Shaping an antibody interface against a bacterial antitoxin

An arginine projects from a helix of the target, a bacterial antitoxin, and meets both chains of the starting antibody Fv. Around it lies a mostly helical surface rich in lysines, mixed with acidic residues and alanines.

Target sequence: MGYYKTIEGKKYDGELLDHAEKMTSGSGDGRISMADAEKLIKAVKDGDSYTDIEKDSVSYIRKNYKWTDAADEWFRAEVKKWAATK

Starting antibody: VH: QVQLVQSGAEVKKPGASVKVSCKASGYTFTDYYINWVRQAPGQGLEWMGWINTDSGDTNYAQKVQGRVTMTADTSTSTAYMDLRSLRSDDTAVYYCARGGKAWSNYYYGEMDVWGQGTTVTVSS VL: DIVMTQTPLSLSVTPGQPASISCKSSQSLPEDFANIEEYWYLQKPGQPPQLLIYEFAVRASGVPDRFSGSGSGTDFTLKISRVEAEDVGIYYCMQDYKGTLTFGQGTKVEIK

The predicted pose of the binder on its target:
């Protein structure tokens, strides 16, 4: 039962994109923080598989949102570690 | 629409230099790295280096360090690869390829657009 | 110096059957995952290479879903669930480690 967003004809996990949008809008510096990255990882790990839609959504978020350097480095490593257990 | 067009084939003698051009169109040239990759006849792909087209920063493969210079002319949206002191084992097809976003430190090797290749033959 | 080792070097496949290509990096720093990226490229006969897989498992634009990538640190796999005639060519893995790019030696895939 997925909630999806379509951007330029490609389908993404709508909940993941909503998280990233919420984390970068409003107060703060508009960057995904370390705390935000930890929440995103948790959302990606919900469910026991790393689906194609999740892969596309993670790649989109990494490329189209601003990150602190620490969060970017940590998130990149955590996604790979988790995917390697699958 | 997004396109990389390279200069024509070259025949050189050992000890000479070659300069291959790579003209970009259909996108903002300074937004992306440019990689250079070569392929000797019957052989696999060999990465030679990249240039950050905005800053001019470069990173060269160890095997060609000291013999290669990569440059970018932002006014003409053209990247150049100059290889000096040519040897017969430099005979190859030389490709330019667009890498990832130049403002990022992580996507150098995401080469989604490639030039057509430039054949360089080095023979005595 | 990093060496990327592909197996097999040559693969002859009946159309419609699966294929699998393995790639192993001599890089032995799995805890440095943030600085490692993995890619797969296809070079069809007479063409420049084309990107198939980036971010170890994300398909490039226009790449059919019969292609999939997976990996764990230094070991990476490309799978083709059903090989088609248009899939012939030489497949290369590539590792980006801190901006230094290294290709594997290539795997030639052909149709029986």
């Amino acid at each position: 039962m997925g909630y999806y967003k379509t951007i330029e004809g490609k389908k993404y996990d709508g909940e993941l994109l909503d998280h990233a949008e919420k984390m970068t809008s409003g107060s703060g510096d508009g960057r995904i923080s370390m705390a935000d990255a930890e929440k995103l990882i948790k959302a990606v790990k919900d469910g026991d598989s790393y689906t194609d839609i999740e892969k596309d959504s993670v790649s989109y978020i990494r490329k189209n949102y601003k990150w602190t350097d620490a969060a970017d480095e940590w998130f990149r490593a955590e996604v790979k570690k988790w995917a390697a257990t699958k | 629409q997004v396109q990389l067009v390279q200069s024509g084939a070259e025949v050189k003698k050992p000890g000479a230099s070659v300069k291959v051009s790579c003209k970009a169109s259909g996108y903002t040239f300074t937004d992306y790295y440019i990689n250079w990759v070569r392929q000797a006849p019957g052989q696999g792909l060999e990465w030679m280096g990249w240039i950050n087209t905005d800053s001019g920063d470069t990173n060269y493969a160890q095997k060609v360090q000291g013999r290669v210079t990569m440059t970018a002319d932002t006014s003409t949206s053209t990247a150049y690869m100059d290889l000096r002191s040519l040897r017969s084992d430099d005979t190859a097809v030389y490709y330019c390829a667009r890498g990832g976003k130049a403002w990022s430190n992580y996507y150098y090797g995401e080469m989604d657009v490639w030039g057509q290749g430039t054949t360089v033959t080095v023979s005595s | 110096d990093i060496v990327m080792t592909q197996t097999p070097l040559s693969l002859s496949v009946t159309p419609g059957q699966p294929a699998s290509i393995s790639c192993k990096s001599s890089q032995s720093l799995p805890e440095d995952f943030a600085n490692i990226e993995e890619y797969w490229y296809l070079q069809k006969p007479g063409q420049p290479p084309q990107l198939l897989i980036y971010e170890f498992a994300v398909r490039a634009s226009g790449v059919p879903d019969r292609f999939s990538g997976s990996g764990s640190g230094t070991d990476f796999t490309l799978k083709i669930s059903r090989v088609e005639a248009e899939d012939v060519g030489i497949y290369y893995c590539m590792q980006d480690y801190k901006g230094t790019l290294t290709f594997g030696q290539g795997t030639k895939v052909e149709i029986k």

All structures and binding outcomes here come from computation, and none is measured. Numbering is sequential along each chain, and antibody residues are marked heavy-chain or light-chain. Each step applies one or more swaps to the incumbent, the best design so far.

Step 1. The swaps are heavy-chain Y to G at position 106, in CDR-H3, and light-chain V to A at position 58, in CDR-L2. The tyrosine rests against target R76, the valine against target K55. With the incumbent as the baseline, the pair lowers predicted affinity and is dropped. No reliable binding pose emerges. Both swaps remove packing surface, a likely cost, but their effects cannot be separated.

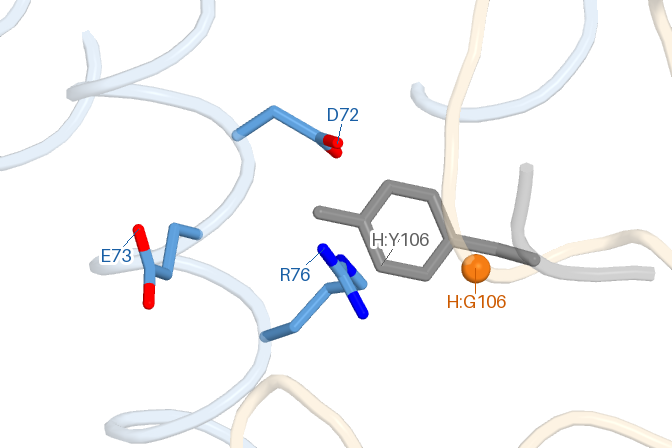
Heavy-chain Y to G at position 106 near target D72, E73 and R76, with the old side chain gray, the new one orange and target residues blue. These views use one predicted model apiece and draw its polar contacts as dashes; the text follows the consensus of the predictions, so the two can differ.

Step 2. Heavy-chain Y to L at position 107 joins light-chain E to D at position 37 and A to G at position 57. The tyrosine touches target K63 and the alanine target K55, while the CDR-L1 glutamate forms salt bridges with target R62, R76 and K80. The combination leaves predicted affinity about as is, so the incumbent stays. Leucine still meets K63, aspartate bridges only to K80, and glycine hardly reaches K55. Heavy-chain Y106 gains packing and a hydrogen bond with target R62, perhaps offsetting the losses.

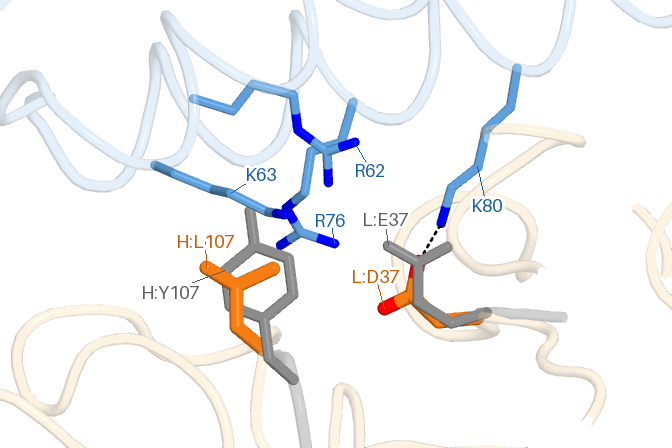
Light-chain E to D at position 37 and heavy-chain Y to L at position 107, with target R62, K63, R76 and K80.

Step 3. The light-chain swaps are E to K at position 37 and R to E at position 59. The glutamate pairs with target R62, R76 and K80, the arginine with target D52. This binder is predicted to underperform the incumbent by a wide margin and is discarded. Its placement is uncertain, but each reversal would plausibly set like charges against each other.

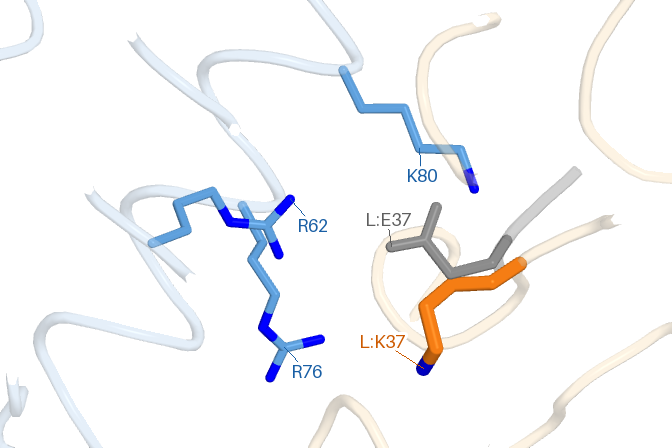
Light-chain E to K at position 37, with target R62, R76 and K80.

Step 4. Light-chain E to L at position 37 alone replaces the partner of target R62, R76 and K80. The modelled interface is plausibly far less stable, and glutamate stays. There is no dependable pose to inspect. Leucine has roughly similar bulk but cannot form salt bridges, which suggests that filling the space is not enough.

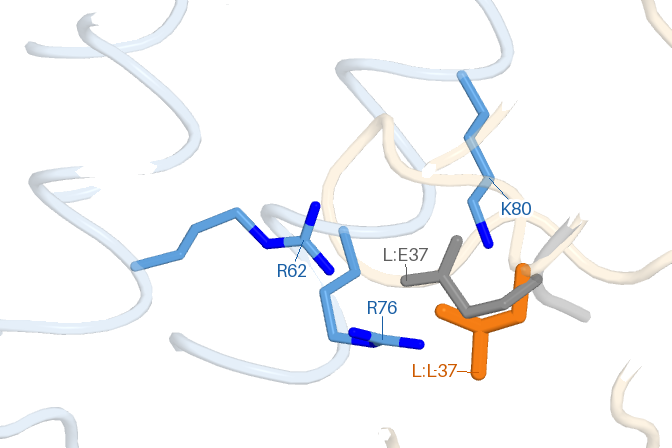
Light-chain E to L at position 37, laid onto the earlier design's pose beside target R62, R76 and K80.

Step 5. Light-chain E to Q at position 37 comes with light-chain A to E at position 57. The old glutamate faces the same basic cluster, and the alanine touches target K55. The prediction is impaired binding, so neither is kept. The pose is again unresolved. Glutamine preserves shape without charge, consistent with a need for an acid at position 37, although the second swap may contribute.

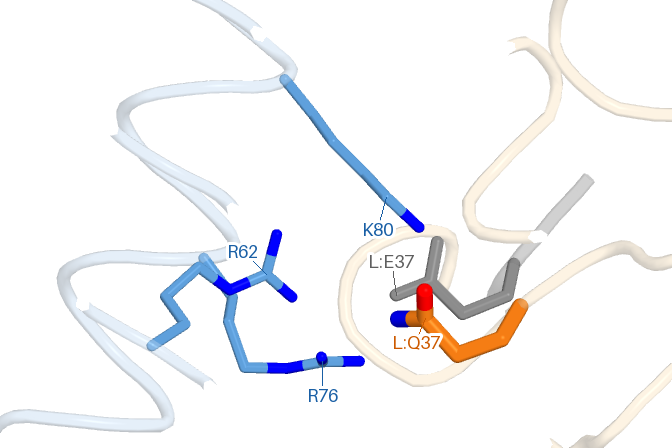
Light-chain E to Q at position 37, with target R62, R76 and K80.

Step 6. The swaps are heavy-chain E to D at position 110 and light-chain N to H at position 35. The glutamate bridges to target K63, while the asparagine has no lasting target contact. Relative to the incumbent, the pair raises predicted affinity, and both carry forward. Aspartate keeps the salt bridge, and histidine lies against target E73. The gain may come from the added ring contact, the shorter and less flexible acid, or both.

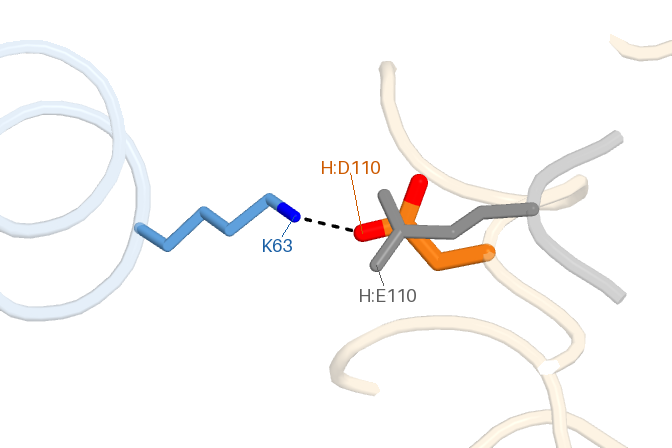
Heavy-chain E to D at position 110, with target K63.

Step 7. Heavy-chain S to I at position 104 accompanies light-chain I to A at position 36 and A to L at position 57. The serine has no consistent target partner, the isoleucine makes a backbone hydrogen bond to target K80, and the alanine touches target K55. The set greatly improves predicted affinity and gives the new incumbent. Heavy-chain I104 meets target K63, light-chain A36 keeps the backbone bond, and light-chain L57 nestles among target Y50, K55 and A83. Light-chain E38 gains a salt bridge to target K80, while light-chain Y54 eases off target K63. Added nonpolar packing probably helps, though no swap is isolated here.

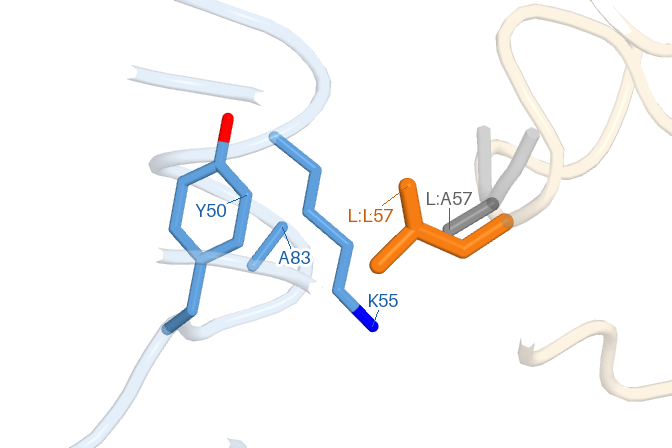
Light-chain A to L at position 57, with target Y50, K55 and A83.

Step 8. Light-chain F to Y at position 33 adds a hydroxyl in CDR-L1. In the incumbent, phenylalanine lies against target K80 and K81, with a backbone hydrogen bond to K80. The tyrosine binder is predicted to outbind the incumbent and replaces it. The backbone bond goes, but the ring covers target A77 as well as both lysines, and light-chain F56 reaches target A84. A snugger fit along this helix seems likely, as the hydroxyl shows no hydrogen bond to the target.

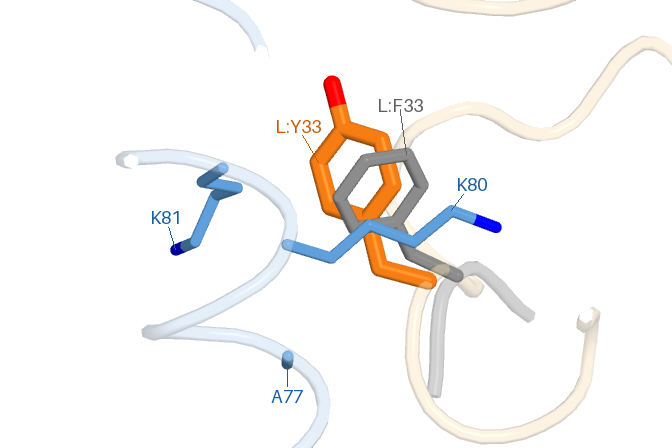
Light-chain F to Y at position 33, with target A77, K80 and K81.

Step 9. Light-chain L to N at position 57 replaces a leucine that now spans target K55 and A83. The computed interface is plausibly much less stable, so leucine remains. Asparagine keeps K55 but misses A83, and heavy-chain Y107 lets go of target R76. A polar amide probably suits the alanine's methyl group less well than leucine does.

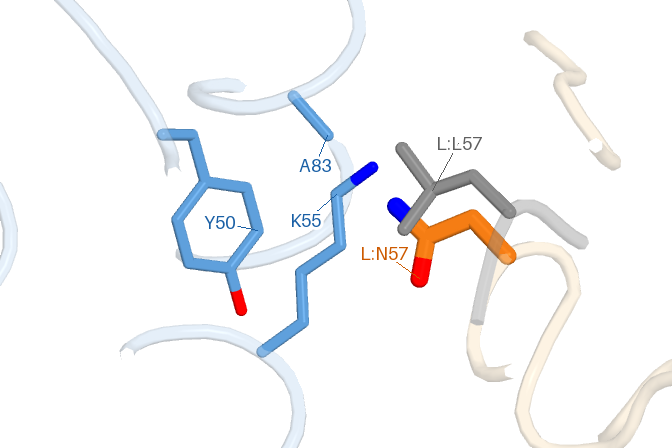
Light-chain L to N at position 57, with target Y50, K55 and A83.

Step 10. Light-chain V to A at position 58, this time alone, trims a side chain resting on target K55. The model gives sharply impaired binding, and valine stays. Alanine only grazes target K55, D56 and S59. Contacts shift elsewhere too: heavy-chain K101 and W103 lose target N64, and heavy-chain I104 loses target K63. Valine may therefore help seat the whole antibody.

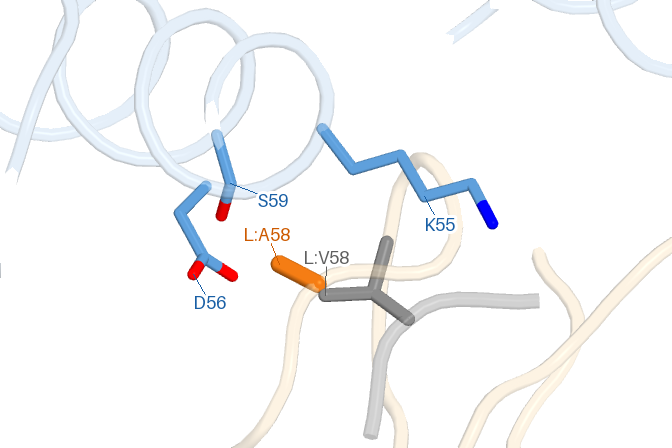
Light-chain V to A at position 58, with target K55, D56 and S59.

Step 11. Light-chain L to G at position 57 removes the side chain between target K55 and A83. Against the incumbent baseline, it lowers predicted affinity steeply and is rejected. Glycine scarcely brushes K55. The same residue seems tolerated in step 2, but there it replaces alanine, which has no A83 contact to lose. Leucine's reach is the likely difference.

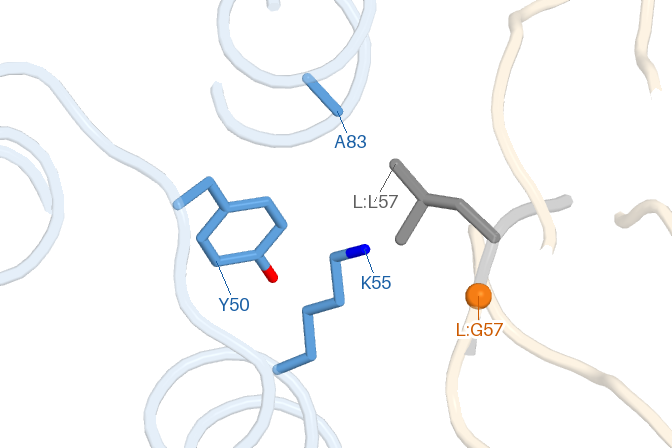
Light-chain L to G at position 57, with target Y50, K55 and A83.

Step 12. The light-chain swaps are Y to F at position 33 and L to H at position 57. Tyrosine covers target A77, K80 and K81, and leucine target K55 and A83. The pair greatly weakens predicted affinity and is set aside. Phenylalanine gives up A77, while histidine meets target Y50 and K55 but not A83. Both losses may count, given steps 8, 9 and 11.

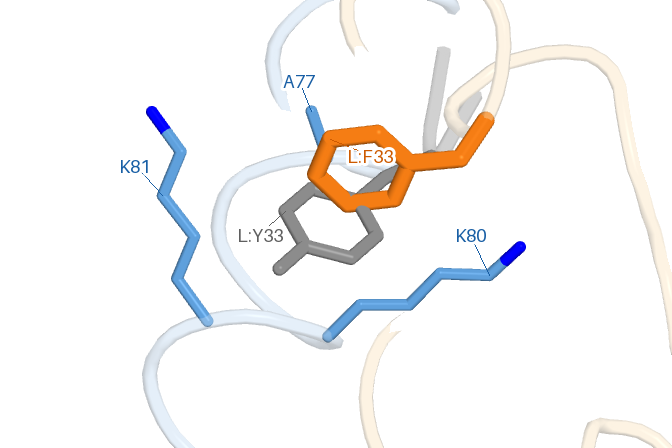
Light-chain Y to F at position 33, with target A77, K80 and K81.

Step 13. Light-chain F to W at position 56 enlarges a CDR-L2 ring lying on target K80, A83 and A84. This binder is expected to fall far short of the incumbent, so phenylalanine stays. Tryptophan trades A84 for target V79, while heavy-chain Y107 loses its packing against target R76 and light-chain H35 against target E73. The larger ring may nudge other loops out of position.

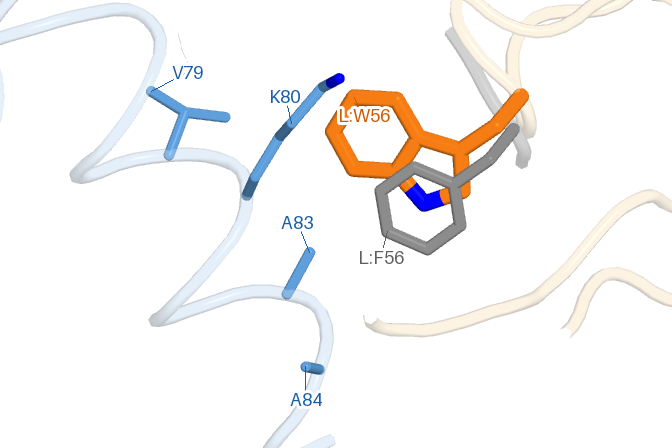
Light-chain F to W at position 56, with target V79, K80, A83 and A84.

Step 14. Heavy-chain D to N at position 110 joins light-chain Y to V at position 33 and A to S at position 34. Aspartate bridges to target K63, tyrosine covers target A77, K80 and K81, and alanine touches target E73 with a backbone bond to target R76. The predicted interface is plausibly far less stable, and all are dropped. Serine keeps alanine's contacts and adds A77, but asparagine hardly meets K63 and valine misses K81. The lost charge and lost ring are both reasonable suspects.

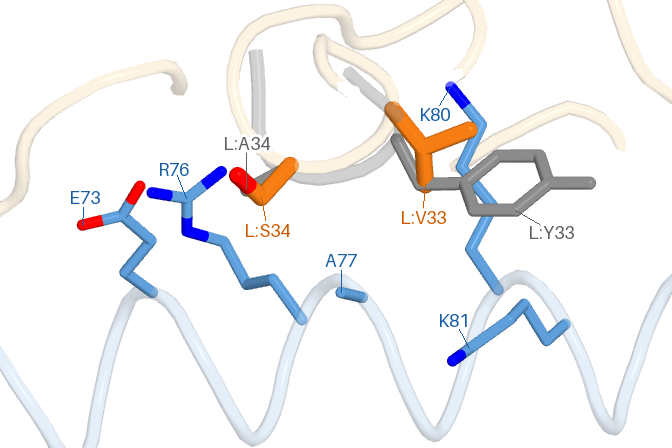
Light-chain A to S at position 34 and Y to V at position 33, with target E73, R76, A77, K80 and K81.

Step 15. The light-chain swaps are H to Y at position 35 and, in the framework, Y to T at position 54. Histidine touches and hydrogen-bonds to target E73, while the old tyrosine skims target K10, D56, S59 and K63. The computed result is severely impaired binding, and the incumbent stands. The new tyrosine preserves the E73 interactions and threonine bonds to K63, so local contacts do not explain the drop. Heavy-chain Y107 loses hydrogen bonds to target R62 and R76, hinting at an indirect effect.

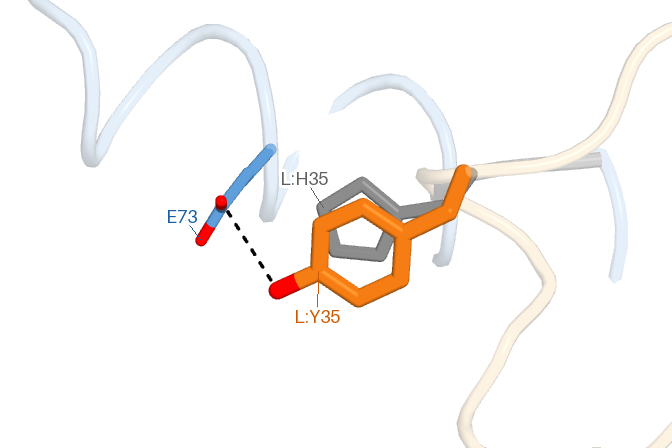
Light-chain H to Y at position 35, with target E73.

Step 16. Light-chain A to W at position 36 alters a residue that holds target K80 through a backbone hydrogen bond. Compared with the incumbent, it greatly lowers predicted affinity, and alanine stays. Tryptophan keeps that bond and adds packing against K80, but contacts elsewhere with target N64, E73 and R76 are lost. Its bulk probably disturbs the surrounding fit.

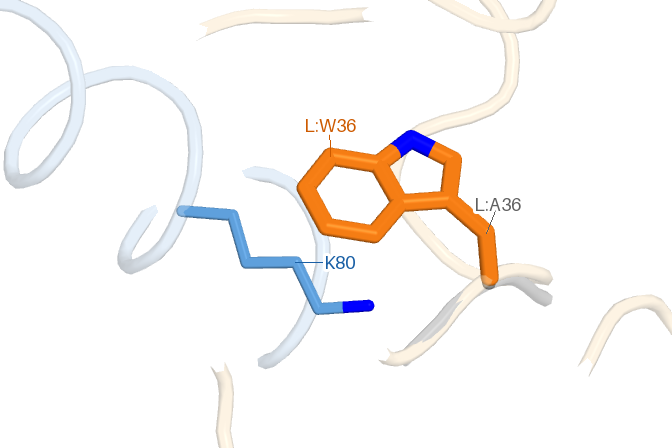
Light-chain A to W at position 36, with target K80.

Step 17. The heavy-chain swaps are I to Y at position 104 and Y to E at position 106. Isoleucine leans on target K63, and the old tyrosine on target D72 and R76. The pair weakens predicted affinity and is not kept. The new tyrosine hydrogen-bonds to D72 and the backbone of target R62. Glutamate bridges to R76, but light-chain E37 and heavy-chain Y107 lose their bonds to that arginine, so the new pairing may simply displace existing ones.

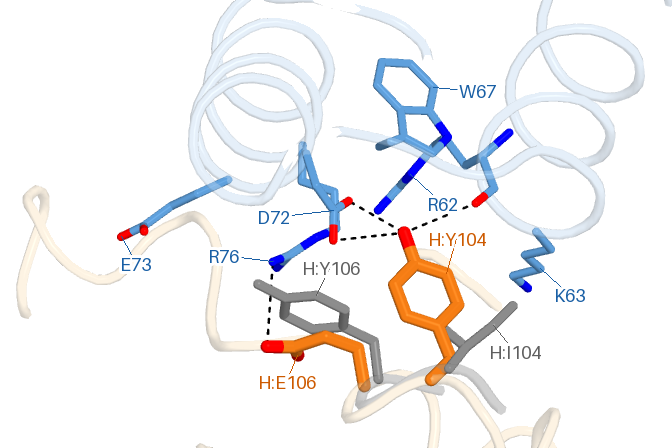
Heavy-chain I to Y at position 104 and Y to E at position 106, with target R62, K63, D72 and R76.

The best design overall is the incumbent from step 8, predicted to bind far better than the start. It carries heavy-chain I104 and D110 with light-chain Y33, H35, A36 and L57.

Final antibody: VH: QVQLVQSGAEVKKPGASVKVSCKASGYTFTDYYINWVRQAPGQGLEWMGWINTDSGDTNYAQKVQGRVTMTADTSTSTAYMDLRSLRSDDTAVYYCARGGKAWINYYYGDMDVWGQGTTVTVSS VL: DIVMTQTPLSLSVTPGQPASISCKSSQSLPEDYAHAEEYWYLQKPGQPPQLLIYEFLVRASGVPDRFSGSGSGTDFTLKISRVEAEDVGIYYCMQDYKGTLTFGQGTKVEIK

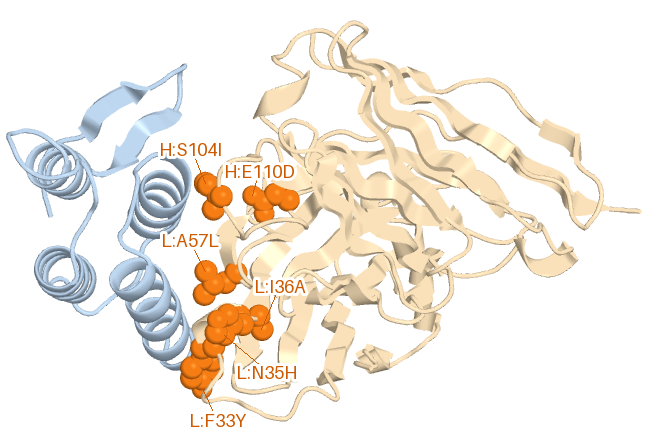
The whole final complex, with the target pale blue, the antibody pale orange and side chains that differ from the start as orange spheres.

The predictions favor acids facing this target's basic residues. Light-chain E37 pairs with target R62 and R76, light-chain E38 with target K80, and heavy-chain D110 with target K63. Light-chain E55, never varied, bridges to target R62 and K63, while light-chain R59 supplies the positive partner for target D52.

Around these charges, they favor closely sized nonpolar and aromatic side chains. Light-chain F56, L57 and V58 cover target K55, K80, A83 and A84, while light-chain Y33 and H35 follow the target helix from E73 to K81. Heavy-chain I104, Y106 and Y107 lie across target R62, K63, D72 and R76, though support for these comes only from contacts and combined swaps.

The predictions argue against neutralizing or reversing light-chain position 37, putting small or polar residues at light-chain position 57, trimming light-chain V58, or placing tryptophan at light-chain positions 36 or 56. They favor extra packing where the existing network around target R62, K63 and R76 survives.